Biochemist: The surface this nanobody covers is a helical face and a neighbouring strand edge of human ferredoxin-fold anticodon-binding domain-containing protein 1 (FDXACB1).

The target sequence is: LYPPCYVHDVSFWIDQKKGFDELEFHTVARAVSQDTIISIQFLSRFQHPKTQQVSLCYRLTYQTCDKALTQQQVASMQSQFRKEIQQHLYVIPR

The starting nanobody is: QVQLQESGGGLVQPGGSLRLSCAASGFTFSSYAMYWVRQAPEKGLEWVSTINKGGSITYYADSVKGRFTVSRDNAKNTLYLQMNSLKPEDAAQYYCARDIYTYTYTGSVRSGTYSDQYRGQGTQVTVSS

Predicted structure:
Amino acid sequence: LYPPCYVHDVSFWIDQKKGFDELEFHTVARAVSQDTIISIQFLSRFQHPKTQQVSLCYRLTYQTCDKALTQQQVASMQSQFRKEIQQHLYVIPR
Amino acid sequence: QVQLQESGGGLVQPGGSLRLSCAASGFTFSSYAMYWVRQAPEKGLEWVSTINKGGSITYYADSVKGRFTVSRDNAKNTLYLQMNSLKPEDAAQYYCARDIYTYTYTGSVRSGTYSDQYRGQGTQVTVSS
Repeated sequence: LYPPCYVHDVSFWIDQKKGFDELEFHTVARAVSQDTIISIQFLSRFQHPKTQQVSLCYRLTYQTCDKALTQQQVASMQSQFRKEIQQHLYVIPR
Repeated sequence: QVQLQESGGGLVQPGGSLRLSCAASGFTFSSYAMYWVRQAPEKGLEWVSTINKGGSITYYADSVKGRFTVSRDNAKNTLYLQMNSLKPEDAAQYYCARDIYTYTYTGSVRSGTYSDQYRGQGTQVTVSS
């Protein structure tokens, strides 16, 4: 019965020359959310047929046991997370 | 066997500085992000700082931003926390920690989950006049 979960997806094109470091992705997610992300699900990989660009999609689940998260707090964390992965992992958000 | 040993705590006056160290062994230190967490009496664990495996990306809790600096020396398998301008609210037992990611599958969907299973015994920081 408790506490509420918030779910947000993130999709992005990766830099195929630099590659995608999934462990760094997890590190950034946990740090930006101050450990409120409890699950990171890989959902899909898509390769564009003309450009050969690859995009990935992940689902993030936010929840805490000991404080109430608001939808606004989670939206802010998700927004910051999108900026951080673009900056540090060389991805382009979709 | 994973081992983490914190040191460098002590008694300091408000405004003072301390440098904490965490000696790591039993795993490839340079392959893992590392954290500092702290626990004050009668409180839960509070995340303090994170540093990525290479040391190039750092994050801090708002309460310590600008005062604390996390760093690592992968050649020496050591994590550091430089704490400046210490306040009474910084008094706590400080721990370094390493995540364990576990991937699980539900059908074709892969999920990564966190576990904070590895941390040392901690080092006590006391701030008093």

Structural biologist: All the structures and binding outcomes discussed here are computed predictions, not measurements. At the start, binder Y35 and D99 engage target R30, while CDR2 lies along the helices.

Biochemist: How would you characterise the effect of Y103N, in CDR3?

Structural biologist: Probably unfavourable, by the prediction, so the start remains the working design. The tyrosine rests against target H26, whereas asparagine finds no lasting partner. The binder shifts and picks up contacts with target T27, R30 and F42, which apparently fail to compensate.

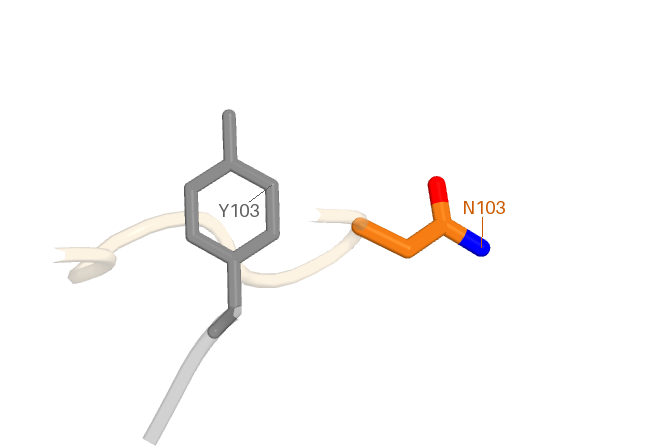
Y103N is shown with the old binder overlaid on the new pose, old side chain gray and new orange; target residues, otherwise blue, are too distant to appear. Throughout, dashed lines are the polar contacts of just the one model drawn; a bond that most other predictions lack is treated as absent in the text.

Biochemist: Do Y59H in CDR2 and G112V in CDR3 together hold the target more firmly?

Structural biologist: No, far less firmly in the model, and both are dropped. Binder Y59 lies against target A31, V32 and E84 and hydrogen bonds to E84, while binder G112 only grazes target I38. The mutant cannot be placed reliably, and neither mutation can be blamed alone.

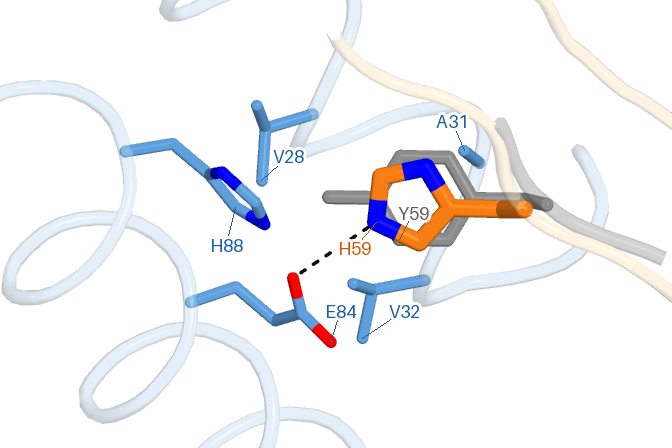
Y59H is shown with target V28, A31, V32, E84 and H88.

Biochemist: Is the design with G112T and Y114M, both in CDR3, a better binder?

Structural biologist: No, it is predicted to be on par, so the start stays. Threonine meets target H26 and makes a backbone hydrogen bond with I40. Methionine reaches target H26, R30 and I40, where tyrosine only brushed R30. Binder Y103 loses target H26, which may offset these gains.

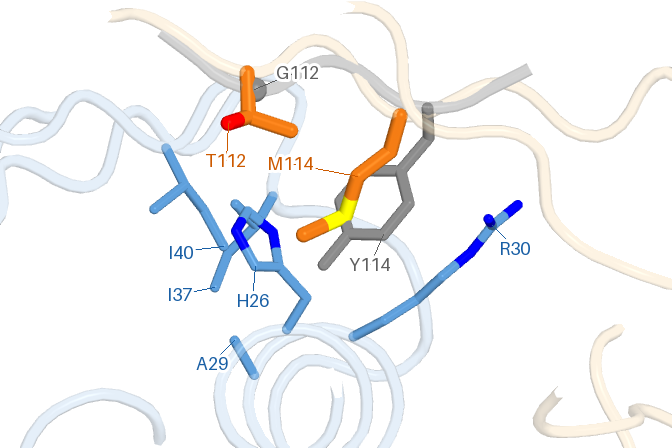
G112T and Y114M are shown with target H26, A29, R30, I37 and I40.

Biochemist: Does G112A with Y114W leave binding unchanged?

Structural biologist: No, predicted binding goes up, and this becomes the working design. Alanine's backbone bonds to that of target I40, tryptophan spreads across target H26, R30, I37 and I40, and binder T113 gains target S39. Threonine made the same backbone bond, so the broad indole ring is a plausible cause, but the two mutations are not separated.

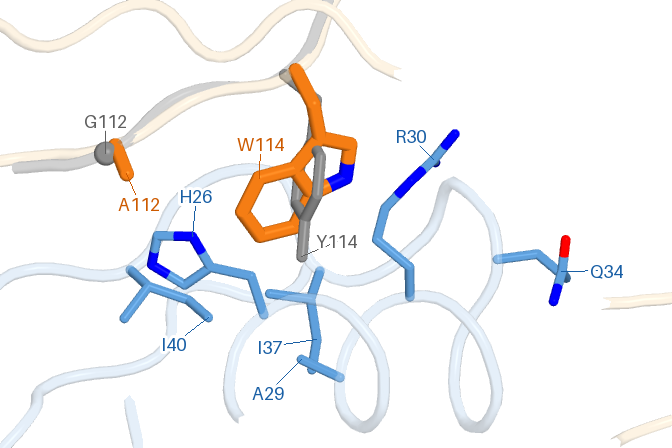
G112A and Y114W are shown with target H26, R30, I37 and I40.

Biochemist: Is S111H, in CDR3, better, worse or the same as that working design?

Structural biologist: Worse, as modelled, so serine stays. Its hydrogen bond to Q41, on the target strand, gives way to simple packing. Despite some new helix contacts, binder N52 loses its hydrogen bond to target E24, and binder D99 its salt bridge to target R30. The bulkier ring may unsettle the fit.

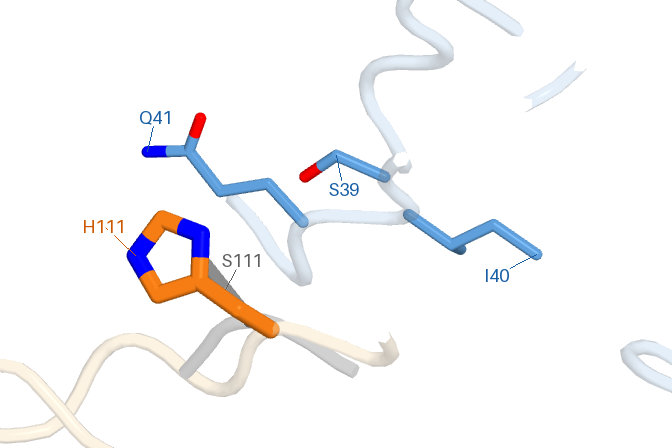
S111H is shown with target S39, I40 and Q41.

Biochemist: What is the effect of I57K in CDR2 combined with W114Y?

Structural biologist: Very unfavourable: predicted binding suffers badly, and neither is kept. Binder I57 sits against target H88, and binder W114 spans the target's helix and strand. Both mutations could cost hydrophobic packing, but no dependable arrangement emerges to show what changes.

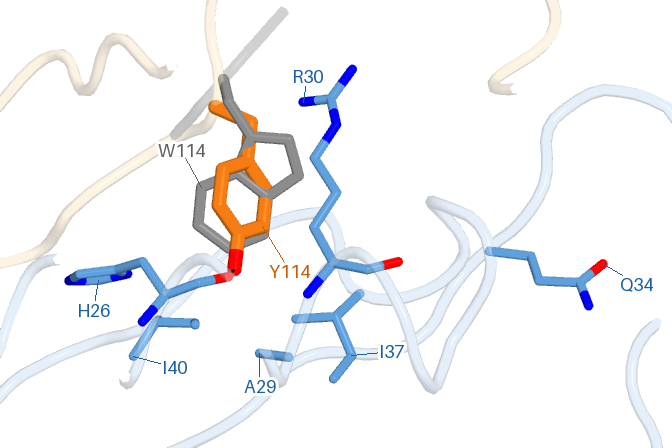
W114Y is shown with target H26, R30, I37 and I40.

Biochemist: I'm curious whether S111N leaves the target more firmly bound.

Structural biologist: No, about as firmly in the prediction, so serine stays. Asparagine preserves the hydrogen bond to target Q41 and also packs against it. Binder Y35 and Y59 add helix contacts without evident benefit. A small amide seems an adequate substitute for the hydroxyl.

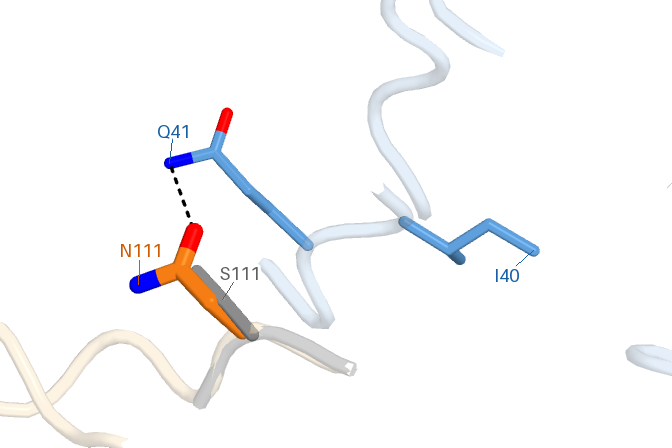
S111N is shown with target I40 and Q41.

Biochemist: Is the S111T version a better binder than the working design?

Structural biologist: Yes, it is predicted to be the better binder and is carried forward. Threonine keeps the hydrogen bond to target Q41 and adds packing there. Binder W114 gains target I38 and S39, though binder W47 loses target Q34. The branched side chain may steady the loop against the strand.

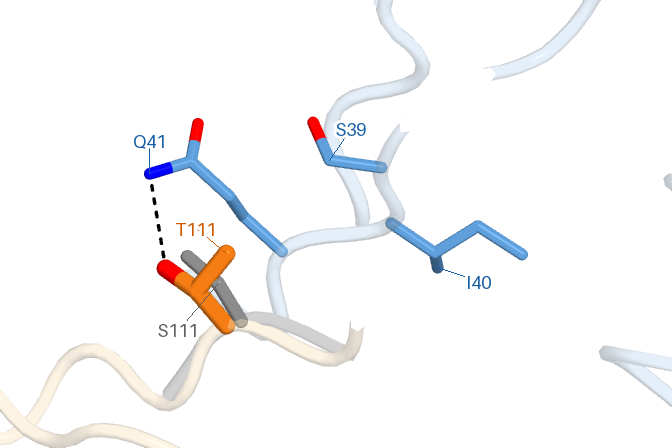
S111T is shown with target S39, I40 and Q41.

Biochemist: Is binding unchanged by T111A?

Structural biologist: No, computed binding falls sharply, and threonine is retained. Alanine has no hydroxyl to offer target Q41. The model settles on no trustworthy pose, so this is inference, but serine, asparagine and threonine all make that hydrogen bond and fare better than histidine or alanine.

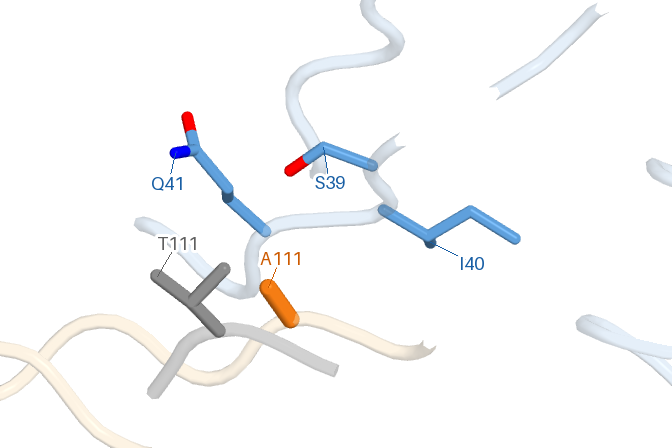
T111A is shown with target S39, I40 and Q41.

Biochemist: Does K53H, in CDR2, come out better, worse or the same?

Structural biologist: Worse in the prediction, so lysine stays. Its salt bridge to target D21 is replaced by hydrogen bonds to D21 and E24. A mostly neutral histidine probably suits this acidic patch less well. CDR3 contacts also rearrange, with binder Y101 leaving target L23 and binder Y103 leaving target H26.

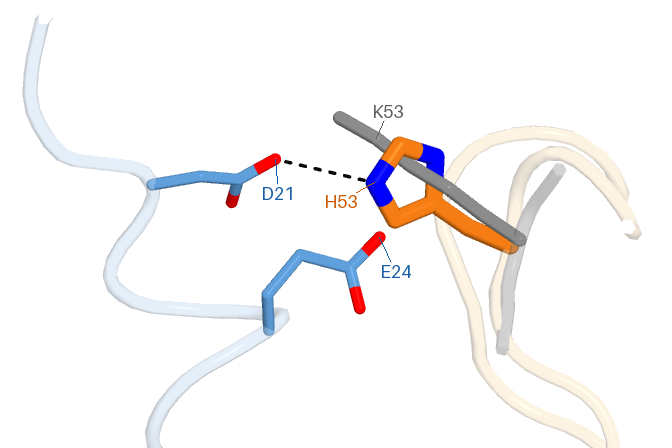
K53H is shown with target D21 and E24.

Biochemist: How does D116Y, in CDR3, affect binding?

Structural biologist: Very favourably: predicted binding improves greatly, making this the working design. Aspartate has no consistent target contact, whereas tyrosine hydrogen bonds to D35 in a target loop. Longer reach and the removal of a negative charge near that acid may both help. Binder Y35 also regains target R30, and binder W47 regains target A31.

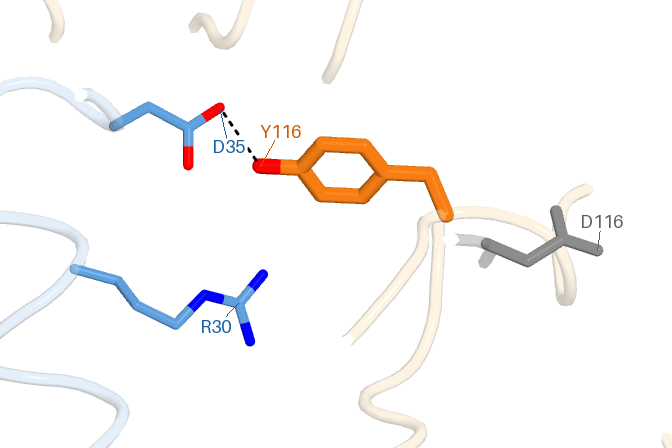
D116Y is shown with target R30 and D35.

Biochemist: Do S108M and V109I, both in CDR3, give a firmer hold?

Structural biologist: No, the modelled hold is about as firm, and neither is adopted. Methionine, like serine, only skims target F42, and isoleucine covers target Q41 and L43 just as valine does. The added bulk finds nothing new.

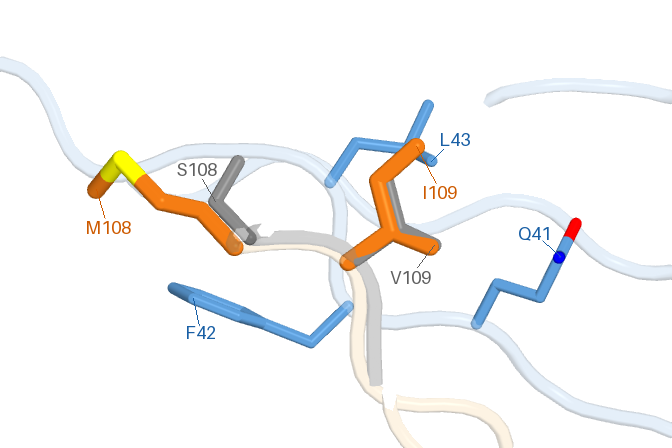
S108M and V109I are shown with target Q41, F42 and L43.

Biochemist: Does A112D make a better binder?

Structural biologist: No, a poorer one is predicted, so alanine remains. Aspartate keeps the backbone bond to target I40 and adds a hydrogen bond to H26, but brings its negative charge near target E22. Repulsion may outweigh the gain, and binder Y59, Y101 and Y103 also lose some helix packing.

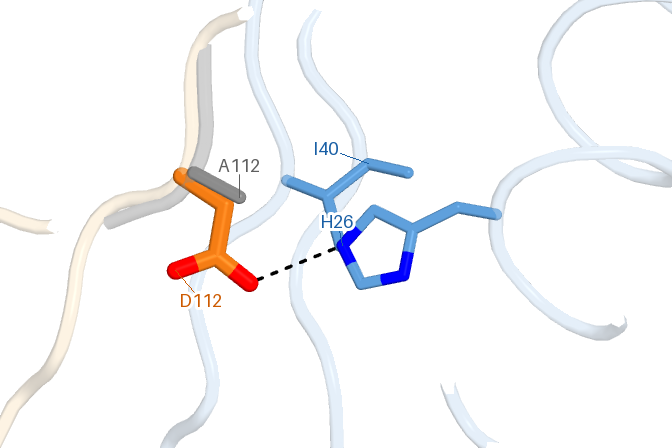
A112D is shown with target H26 and I40.

Biochemist: Does V109W leave binding unchanged?

Structural biologist: Yes, predicted binding is essentially unchanged, and valine stays. Tryptophan still lies against target Q41 and L43 and adds a hydrogen bond to the L43 backbone. Binder N52, Y59 and T111 give up some packing, perhaps cancelling the benefit.

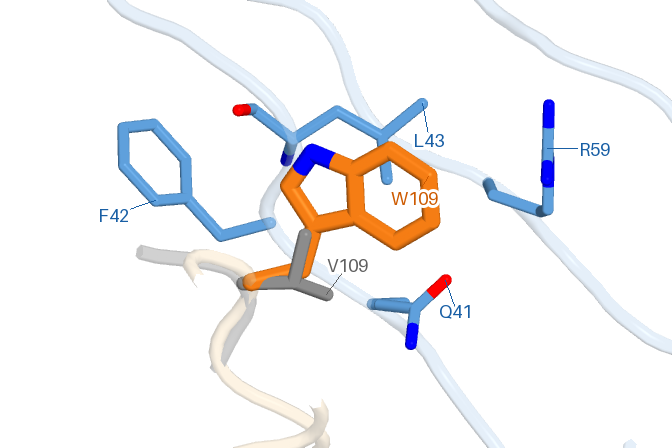
V109W is shown with target Q41, F42, L43 and R59.

Biochemist: Which design is best overall?

Structural biologist: The one carrying S111T, G112A, Y114W and D116Y, which is predicted to bind far better than the start.

Its sequence is: QVQLQESGGGLVQPGGSLRLSCAASGFTFSSYAMYWVRQAPEKGLEWVSTINKGGSITYYADSVKGRFTVSRDNAKNTLYLQMNSLKPEDAAQYYCARDIYTYTYTGSVRTATWSYQYRGQGTQVTVSS

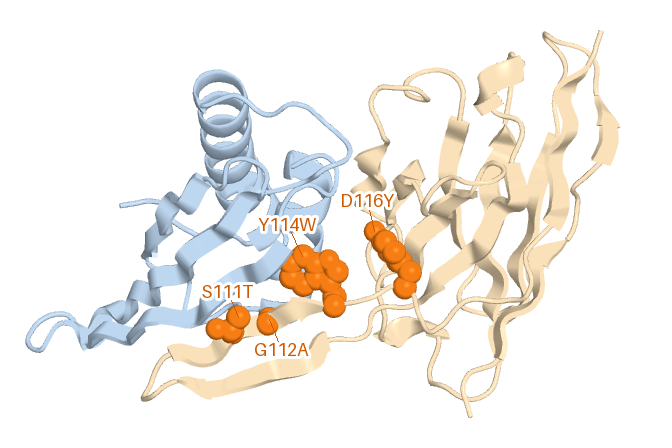
The final complex is shown with the target pale blue, the binder pale orange and the side chains that differ from the start as orange spheres.

Biochemist: What does this target want from a binder?

Structural biologist: The predictions favour a CDR3 that runs along the target strand, with the backbones of binder R110 and A112 bonded to target F42 and I40. Binder position 111 needs a compact hydrogen-bonding partner for target Q41, preferably threonine. Alanine at 112 works together with tryptophan at 114, which bridges helix and strand, and tyrosine at 116 reaches target D35.

On the helical side, they favour a positive charge at binder 53 beside target D21. The best design also keeps binder Y35 and D99 on target R30, and binder I57, Y59 and Y103 against the helices, though I57 and Y59 are changed only alongside other mutations and the case for Y103 is tentative.

In the binder, the predictions argue against alanine or histidine at 111, histidine at 53 and aspartate at 112 or 116, while extra bulk at 108 or 109 brings no expected gain.